User: The target is a NIPSNAP domain-containing protein from the Asgard group, possibly just one domain of it.

Target sequence: MIYKLYKMKYKTADAVHENSYKEFDEIYKKYDVKMVGGGYNAEDHKVIYFMSVYNDEDHYKETVKKLKSDPSYVELTKKLEVDREDIKVKTLEGFDI

Starting minibinder: MEYSIKSKGVVFRLDSSLSFESLGRQFLKEAMESGKFTLKEIATLLAYLWEAYEKKRPLKYED

The predicted pose of the binder on its target:
Amino acid sequence: MIYKLYKMKYKTADAVHENSYKEFDEIYKKYDVKMVGGGYNAEDHKVIYFMSVYNDEDHYKETVKKLKSDPSYVELTKKLEVDREDIKVKTLEGFDI
Amino acid sequence: MEYSIKSKGVVFRLDSSLSFESLGRQFLKEAMESGKFTLKEIATLLAYLWEAYEKKRPLKYED
Repeated sequence: MIYKLYKMKYKTADAVHENSYKEFDEIYKKYDVKMVGGGYNAEDHKVIYFMSVYNDEDHYKETVKKLKSDPSYVELTKKLEVDREDIKVKTLEGFDI
Repeated sequence: MEYSIKSKGVVFRLDSSLSFESLGRQFLKEAMESGKFTLKEIATLLAYLWEAYEKKRPLKYED
């Protein structure tokens, strides 16, 4: 399993970011990606965390290629990029045994 | 510095000298092996760990 942790900082604490989580979840389901919980940083609501789970590295790489050509994903990410100051990603490799 | 999580009667003690990727993998393994945590709960606790790690602060989480 591959776990992708995202930490994103936005210029504003806009409710669009909360609704966008549901839209991402619907898109990721098409590619068998489990999207897990959104949450705000309690000290700064402009900072948002979520996690996505992939079966393995190949699943991740193939999904990224498909997402780049998915109109819903492209439109959604363009909306968010206008207000995003930073994005950090951590990759955790799960154990299989 | 110590990272301590107590949740659902399970205690996690994580070594702050490790990289976040090592700390996160350790927590993931232990939490999943316990069988008591959902992925949503794990993601929430990982976010707390990541924040404490970046700020170089100890973590004492208890629910």

Where does the binder sit?

Expert: Its two helices lie across the target's strands and nearby loops, meeting nonpolar target residues such as Y3, L5, M51 and L92 and charged ones such as K7, K88 and K90. All structures and binding changes here are computed, with none measured in the lab.

User: Suppose the first round substitutes E to D at position 21, in the binder's first helix. Would predicted binding be poorer?

Expert: Yes, poorer. D21 keeps the salt bridge to target K90 but loses glutamate's contact with target L92, perhaps because it is shorter. Binder M32 also leaves target Y3. The starting design remains the current lead.

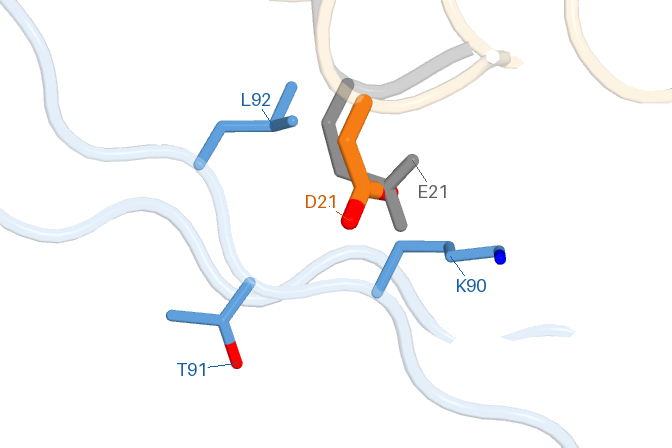
E to D at position 21 near target K90 and L92, with the old side chain gray, the new one orange and target residues blue. These views use one predicted model apiece and draw its polar contacts as dashes; some don't hold up in repeat predictions, and the text doesn't count them.

User: Does E to S at position 51, in the second helix, favour or disfavour binding?

Expert: Neither, in the prediction, so it is not kept. Glutamate forms a salt bridge with target K7 and hydrogen bonds with N41 and Y49, while serine only grazes the latter pair. Removing a negative charge near target E43 may offset those losses.

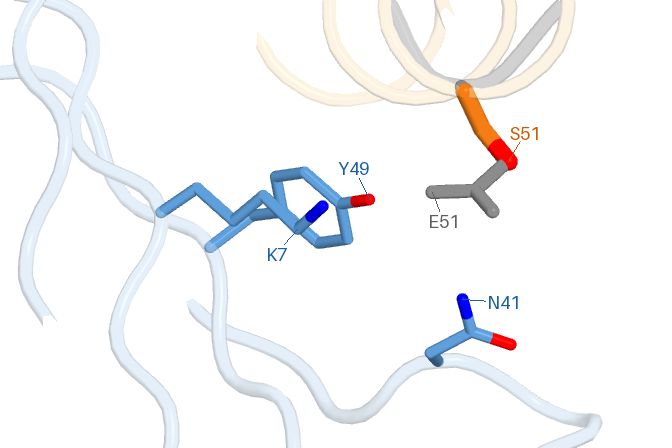
E to S at position 51, with target K7, N41 and Y49.

User: Quick check on F to T at position 20 with R to E at position 57: gain, loss or wash?

Expert: A large predicted loss. In the first helix, F20 rests against target L5 and K90, but the smaller threonine reaches only K90. Reversing the charge at loop position 57 removes a salt bridge to target E43. Either could be responsible, and both are dropped.

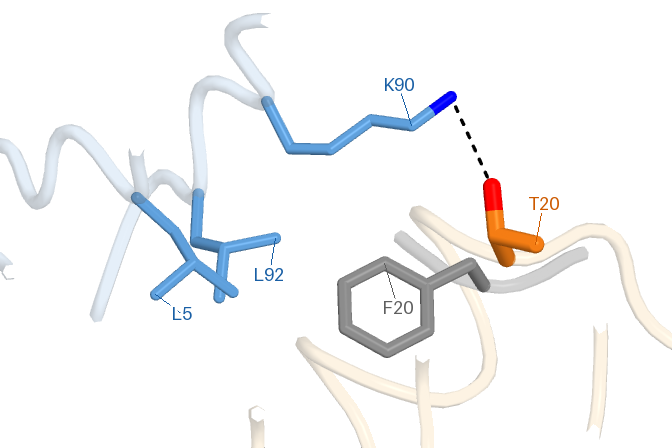
F to T at position 20, with target L5, K90 and L92.

User: Do E to Y at position 21 and K to G at position 29 together tighten or loosen the modelled complex?

Expert: They loosen it greatly, leaving the binder's placement uncertain. Tyrosine lacks the charge that pairs with target K90. Glycine removes the side chain touching target F95 and may destabilize the first helix. Their effects cannot be separated, and neither is kept.

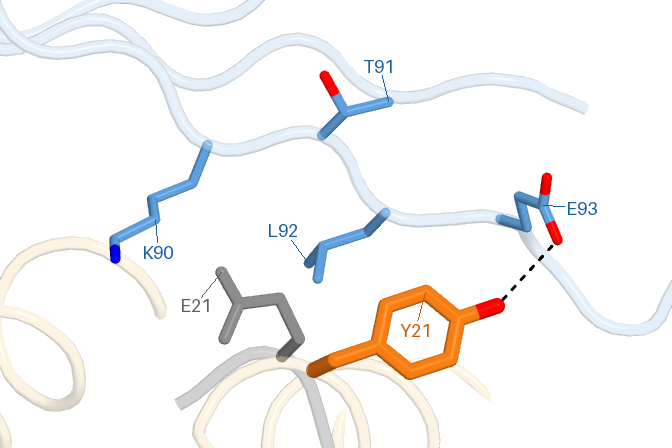
E to Y at position 21, with target K90, L92 and E93.

User: Does W to Y at position 50 reduce predicted affinity?

Expert: Yes, so tryptophan stays. From the second helix, it spans target L5, Y6, K7, Y49, K88, V89 and K90. Tyrosine retains only L5, K7 and K90, suggesting that a single ring is too small to cover this patch.

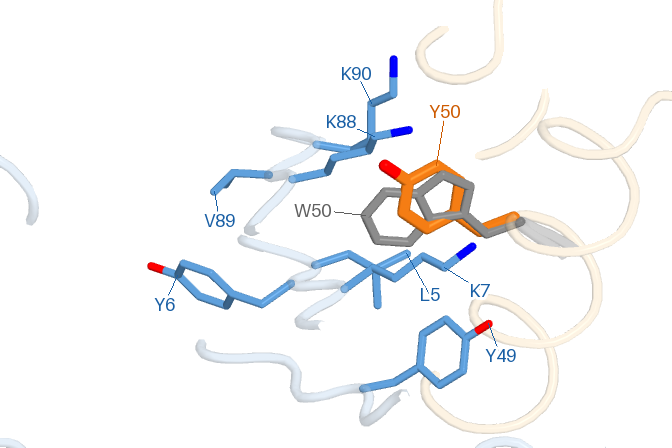
W to Y at position 50, with target L5, K7, Y49 and K88 to K90.

User: Suppose R to Y at position 25 and K to M at position 29 were present. Would the binder be poorer?

Expert: No, it is predicted to be about as good, and the lead is unchanged. Y25 trades a hydrogen bond to the target's E93 backbone for contact with Y3 and L92 through G94. M29 lets go of target F95, and binder M32 and A43 lose contacts too. Gains and losses may cancel.

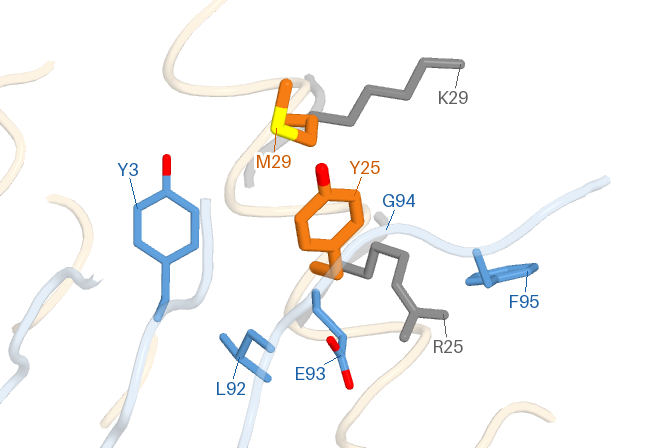
R to Y at position 25 and K to M at position 29, with target Y3 and L92 to F95.

User: Comment on whether A to E at position 47 favours binding.

Expert: It strongly disfavours predicted binding, and no reliable arrangement emerges. This second-helix alanine sits against target Y49, probably leaving little room for a longer side chain or for water around its charge. Alanine stays.

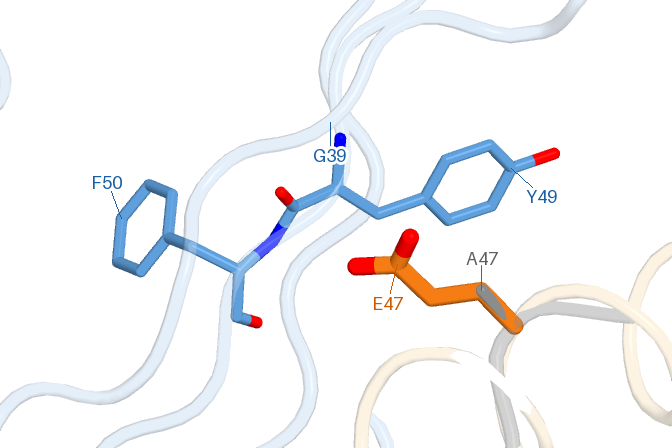
A to E at position 47, overlaid on the earlier design's pose, with target G39, Y49 and F50.

User: Is L to I at position 28 a gain, a loss or a wash?

Expert: A predicted loss, so leucine stays. Isoleucine keeps this first-helix contact with target Y3 and adds L92, but binder M32 loses Y3 and binder R57 loses its salt bridge. Branching next to the backbone may shift how the helix sits.

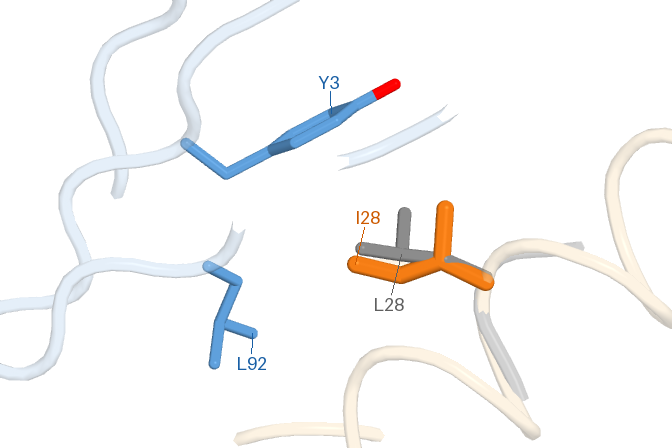
L to I at position 28, with target Y3 and L92.

User: In the model, do M to L at position 32 and L to F at position 45 tighten or loosen the complex?

Expert: They tighten it, and this becomes the current lead. Position 32, in the first helix, switches from target Y3 to the loop residues F95 and I97, suitable nonpolar partners for leucine. Position 45 has no lasting target contact either way, though it could affect the binder's fold. Neither substitution can be credited alone.

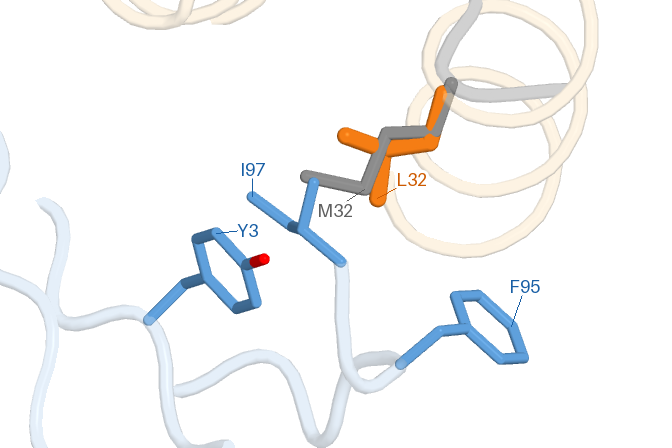
M to L at position 32, with target Y3, F95 and I97.

User: Do L to E at position 46 and K to N at position 55 reduce the new lead's affinity?

Expert: Yes, sharply in the prediction, and both are dropped. These are second-helix positions. E46 still touches target L5 and L92, but places a charge against nonpolar side chains, while binder E21 and L28 lose L92. Position 55 makes no consistent contact in either form, so that charge is the likelier cause, though it is not isolated.

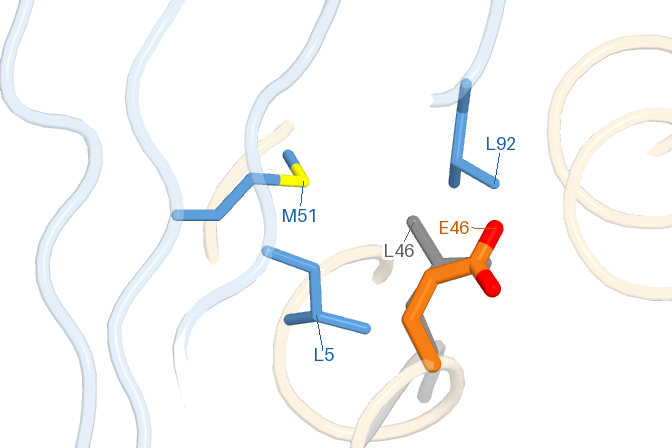
L to E at position 46, with target L5, M51 and L92.

User: With W to H at position 50, would the binder be poorer?

Expert: Yes, far poorer by prediction, with no dependable docking. Histidine is smaller and more polar, and probably cannot cover target L5 and the stems of the nearby lysines. As with tyrosine, the result points to ring size, and tryptophan stays.

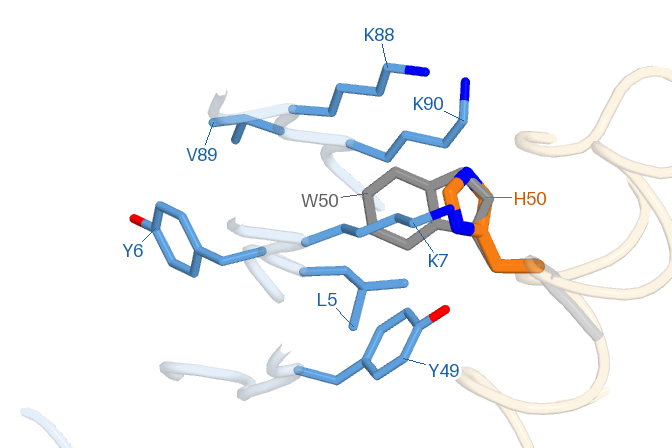
W to H at position 50, overlaid on the earlier design's pose, with target L5, K7, K88 and K90.

User: Does L to V at position 28 favour or disfavour binding?

Expert: It disfavours predicted binding, despite new contacts from the second helix, and is dropped. The lead's leucine touches target Y3 and L92, while valine reaches only Y3. Since isoleucine reaches both and also fares worse, their shared branching near the backbone may matter more than length.

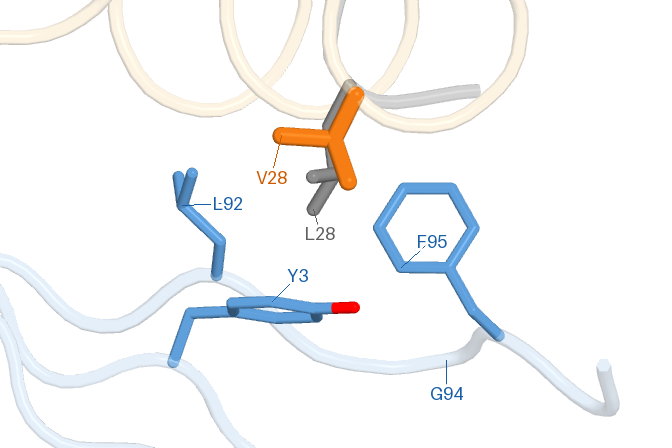
L to V at position 28, with target Y3, L92, G94 and F95.

User: Gain, loss or wash for L to M at position 46?

Expert: A predicted loss, so leucine stays. Methionine keeps target L5 and L92, and binder R25 and A43 even add contacts, so the contacts do not explain it. Leucine's more compact shape may simply fit better.

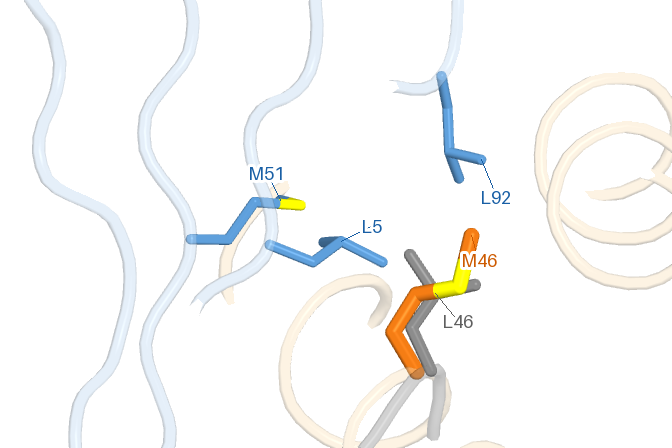
L to M at position 46, with target L5, M51 and L92.

User: Does R to S at position 25 tighten or loosen the modelled complex?

Expert: It tightens it, giving a new current lead. Serine keeps the hydrogen bond to the target's E93 backbone. Binder E21 and L28 leave target L92, while L28 gains target G94 and binder K29 gains E93 and G94. The small side chain may let the first helix settle against this stretch.

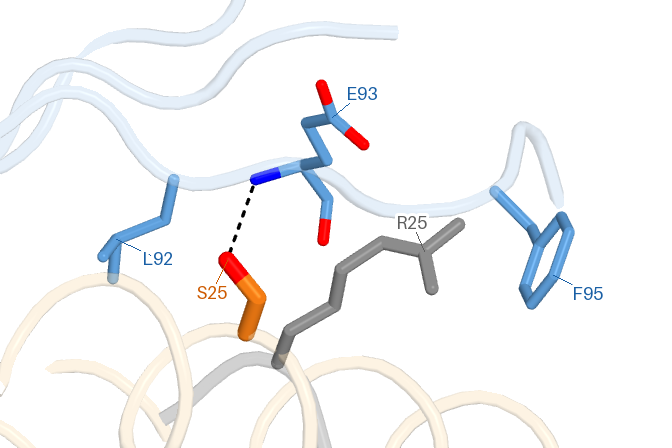
R to S at position 25, with target L92, E93 and F95.

User: Does S to Q at position 25 reduce predicted affinity?

Expert: Yes, and serine stays. Glutamine keeps the backbone hydrogen bond and touches target L92 and E93, but binder L28 and K29 lose the contacts they gain with serine. That supports the idea that a longer side chain holds the helix away.

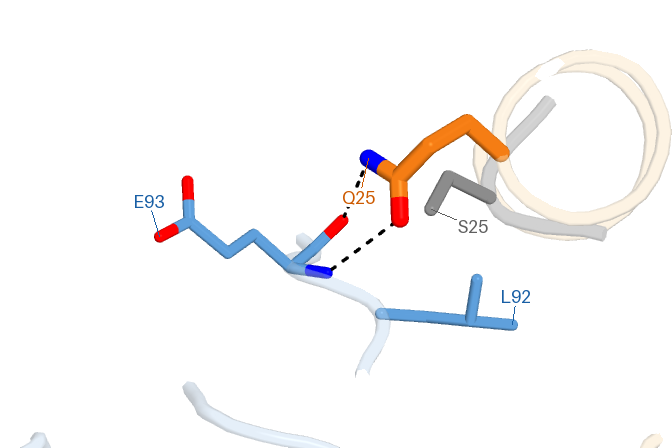
S to Q at position 25, with target L92 and E93.

User: Suppose A to I at position 43 were present. Would binding be poorer?

Expert: No, it is predicted to be better, and this becomes the current lead. In the second helix, alanine touches only target M51. Isoleucine also reaches L5, V36, G37, G38, Y49 and F50, probably filling a nonpolar hollow where the glycines leave room. Binder K29 also gains a salt bridge to target E93.

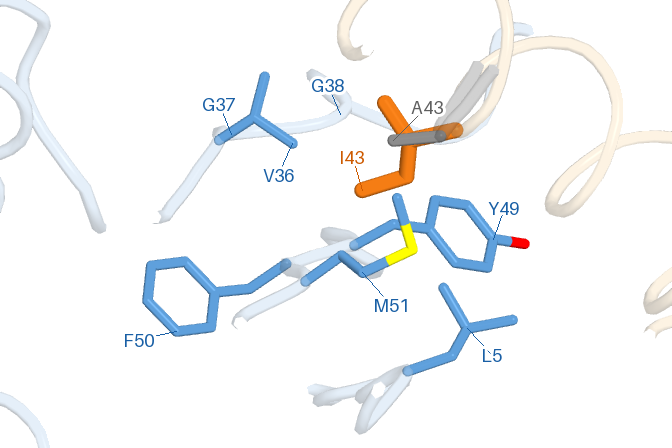
A to I at position 43, with target L5, V36 to G38 and Y49 to M51.

User: On this lead, does E to D at position 21 favour or disfavour binding?

Expert: Neither, in the prediction, and it is not kept. Aspartate loses the salt bridge to target K90 and only brushes K90 through L92. This substitution costs more in the starting design, perhaps because glutamate there also touches L92, a contact this lead already lacks.

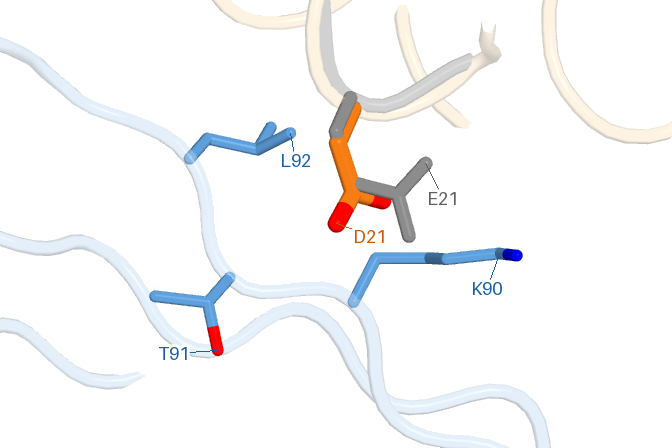
E to D at position 21, with target K90, T91 and L92.

User: What about L to P at position 39 with K to L at position 40: gain, loss or wash?

Expert: A large predicted loss, and both are dropped. P39 keeps target V36 but loses I97. L40 gives up V36 and lysine's hydrogen bond to the target's G37 backbone. Binder I43 also loses target L5 and Y49. Proline may distort the second helix, but either substitution could contribute.

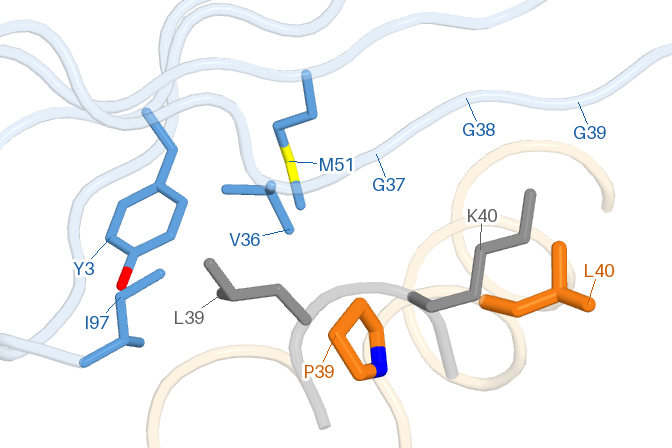
L to P at position 39 and K to L at position 40, with target V36 to G38 and I97.

User: Which design is best overall, and what does this target want?

Expert: The best carries R to S at position 25, M to L at position 32, A to I at position 43 and L to F at position 45. It is predicted to bind far better than the start, with a confidently modelled interface.

Final sequence: MEYSIKSKGVVFRLDSSLSFESLGSQFLKEALESGKFTLKEIITFLAYLWEAYEKKRPLKYED

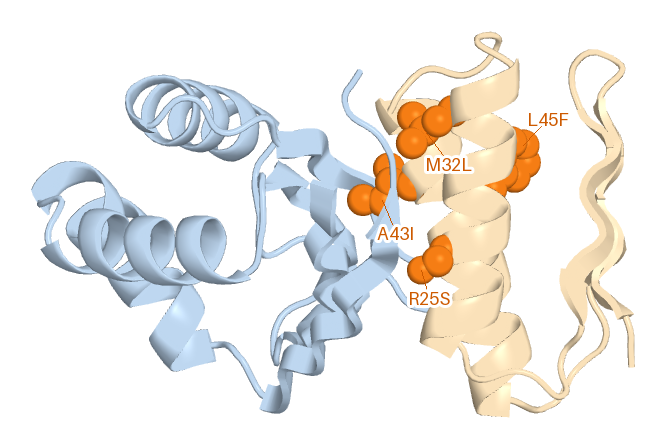
The final complex, with the target pale blue, the binder pale orange and side chains that differ from the start as orange spheres.

The predictions favor a closely fitted nonpolar core on the binder: tryptophan at 50 over target L5 and the neighbouring lysines, isoleucine at 43 beside target G37 and G38, leucine at 28 and 46, and alanine at 47 against target Y49. Binder F20, L32 and L39 extend that surface, though their support comes only from paired substitutions.

At the edge, they favor a small hydrogen-bonding residue at 25, facing the target's E93 backbone. Complementary charges surround the core, although binder E21 and E51 can each lose a salt bridge with little predicted cost, and E54 is untested.

The predictions argue against smaller rings at 50, isoleucine or valine at 28, methionine at 46 and negative charge at 47. Less certainly, they also argue against charge at 46 and helix-breaking residues at 29 or 39.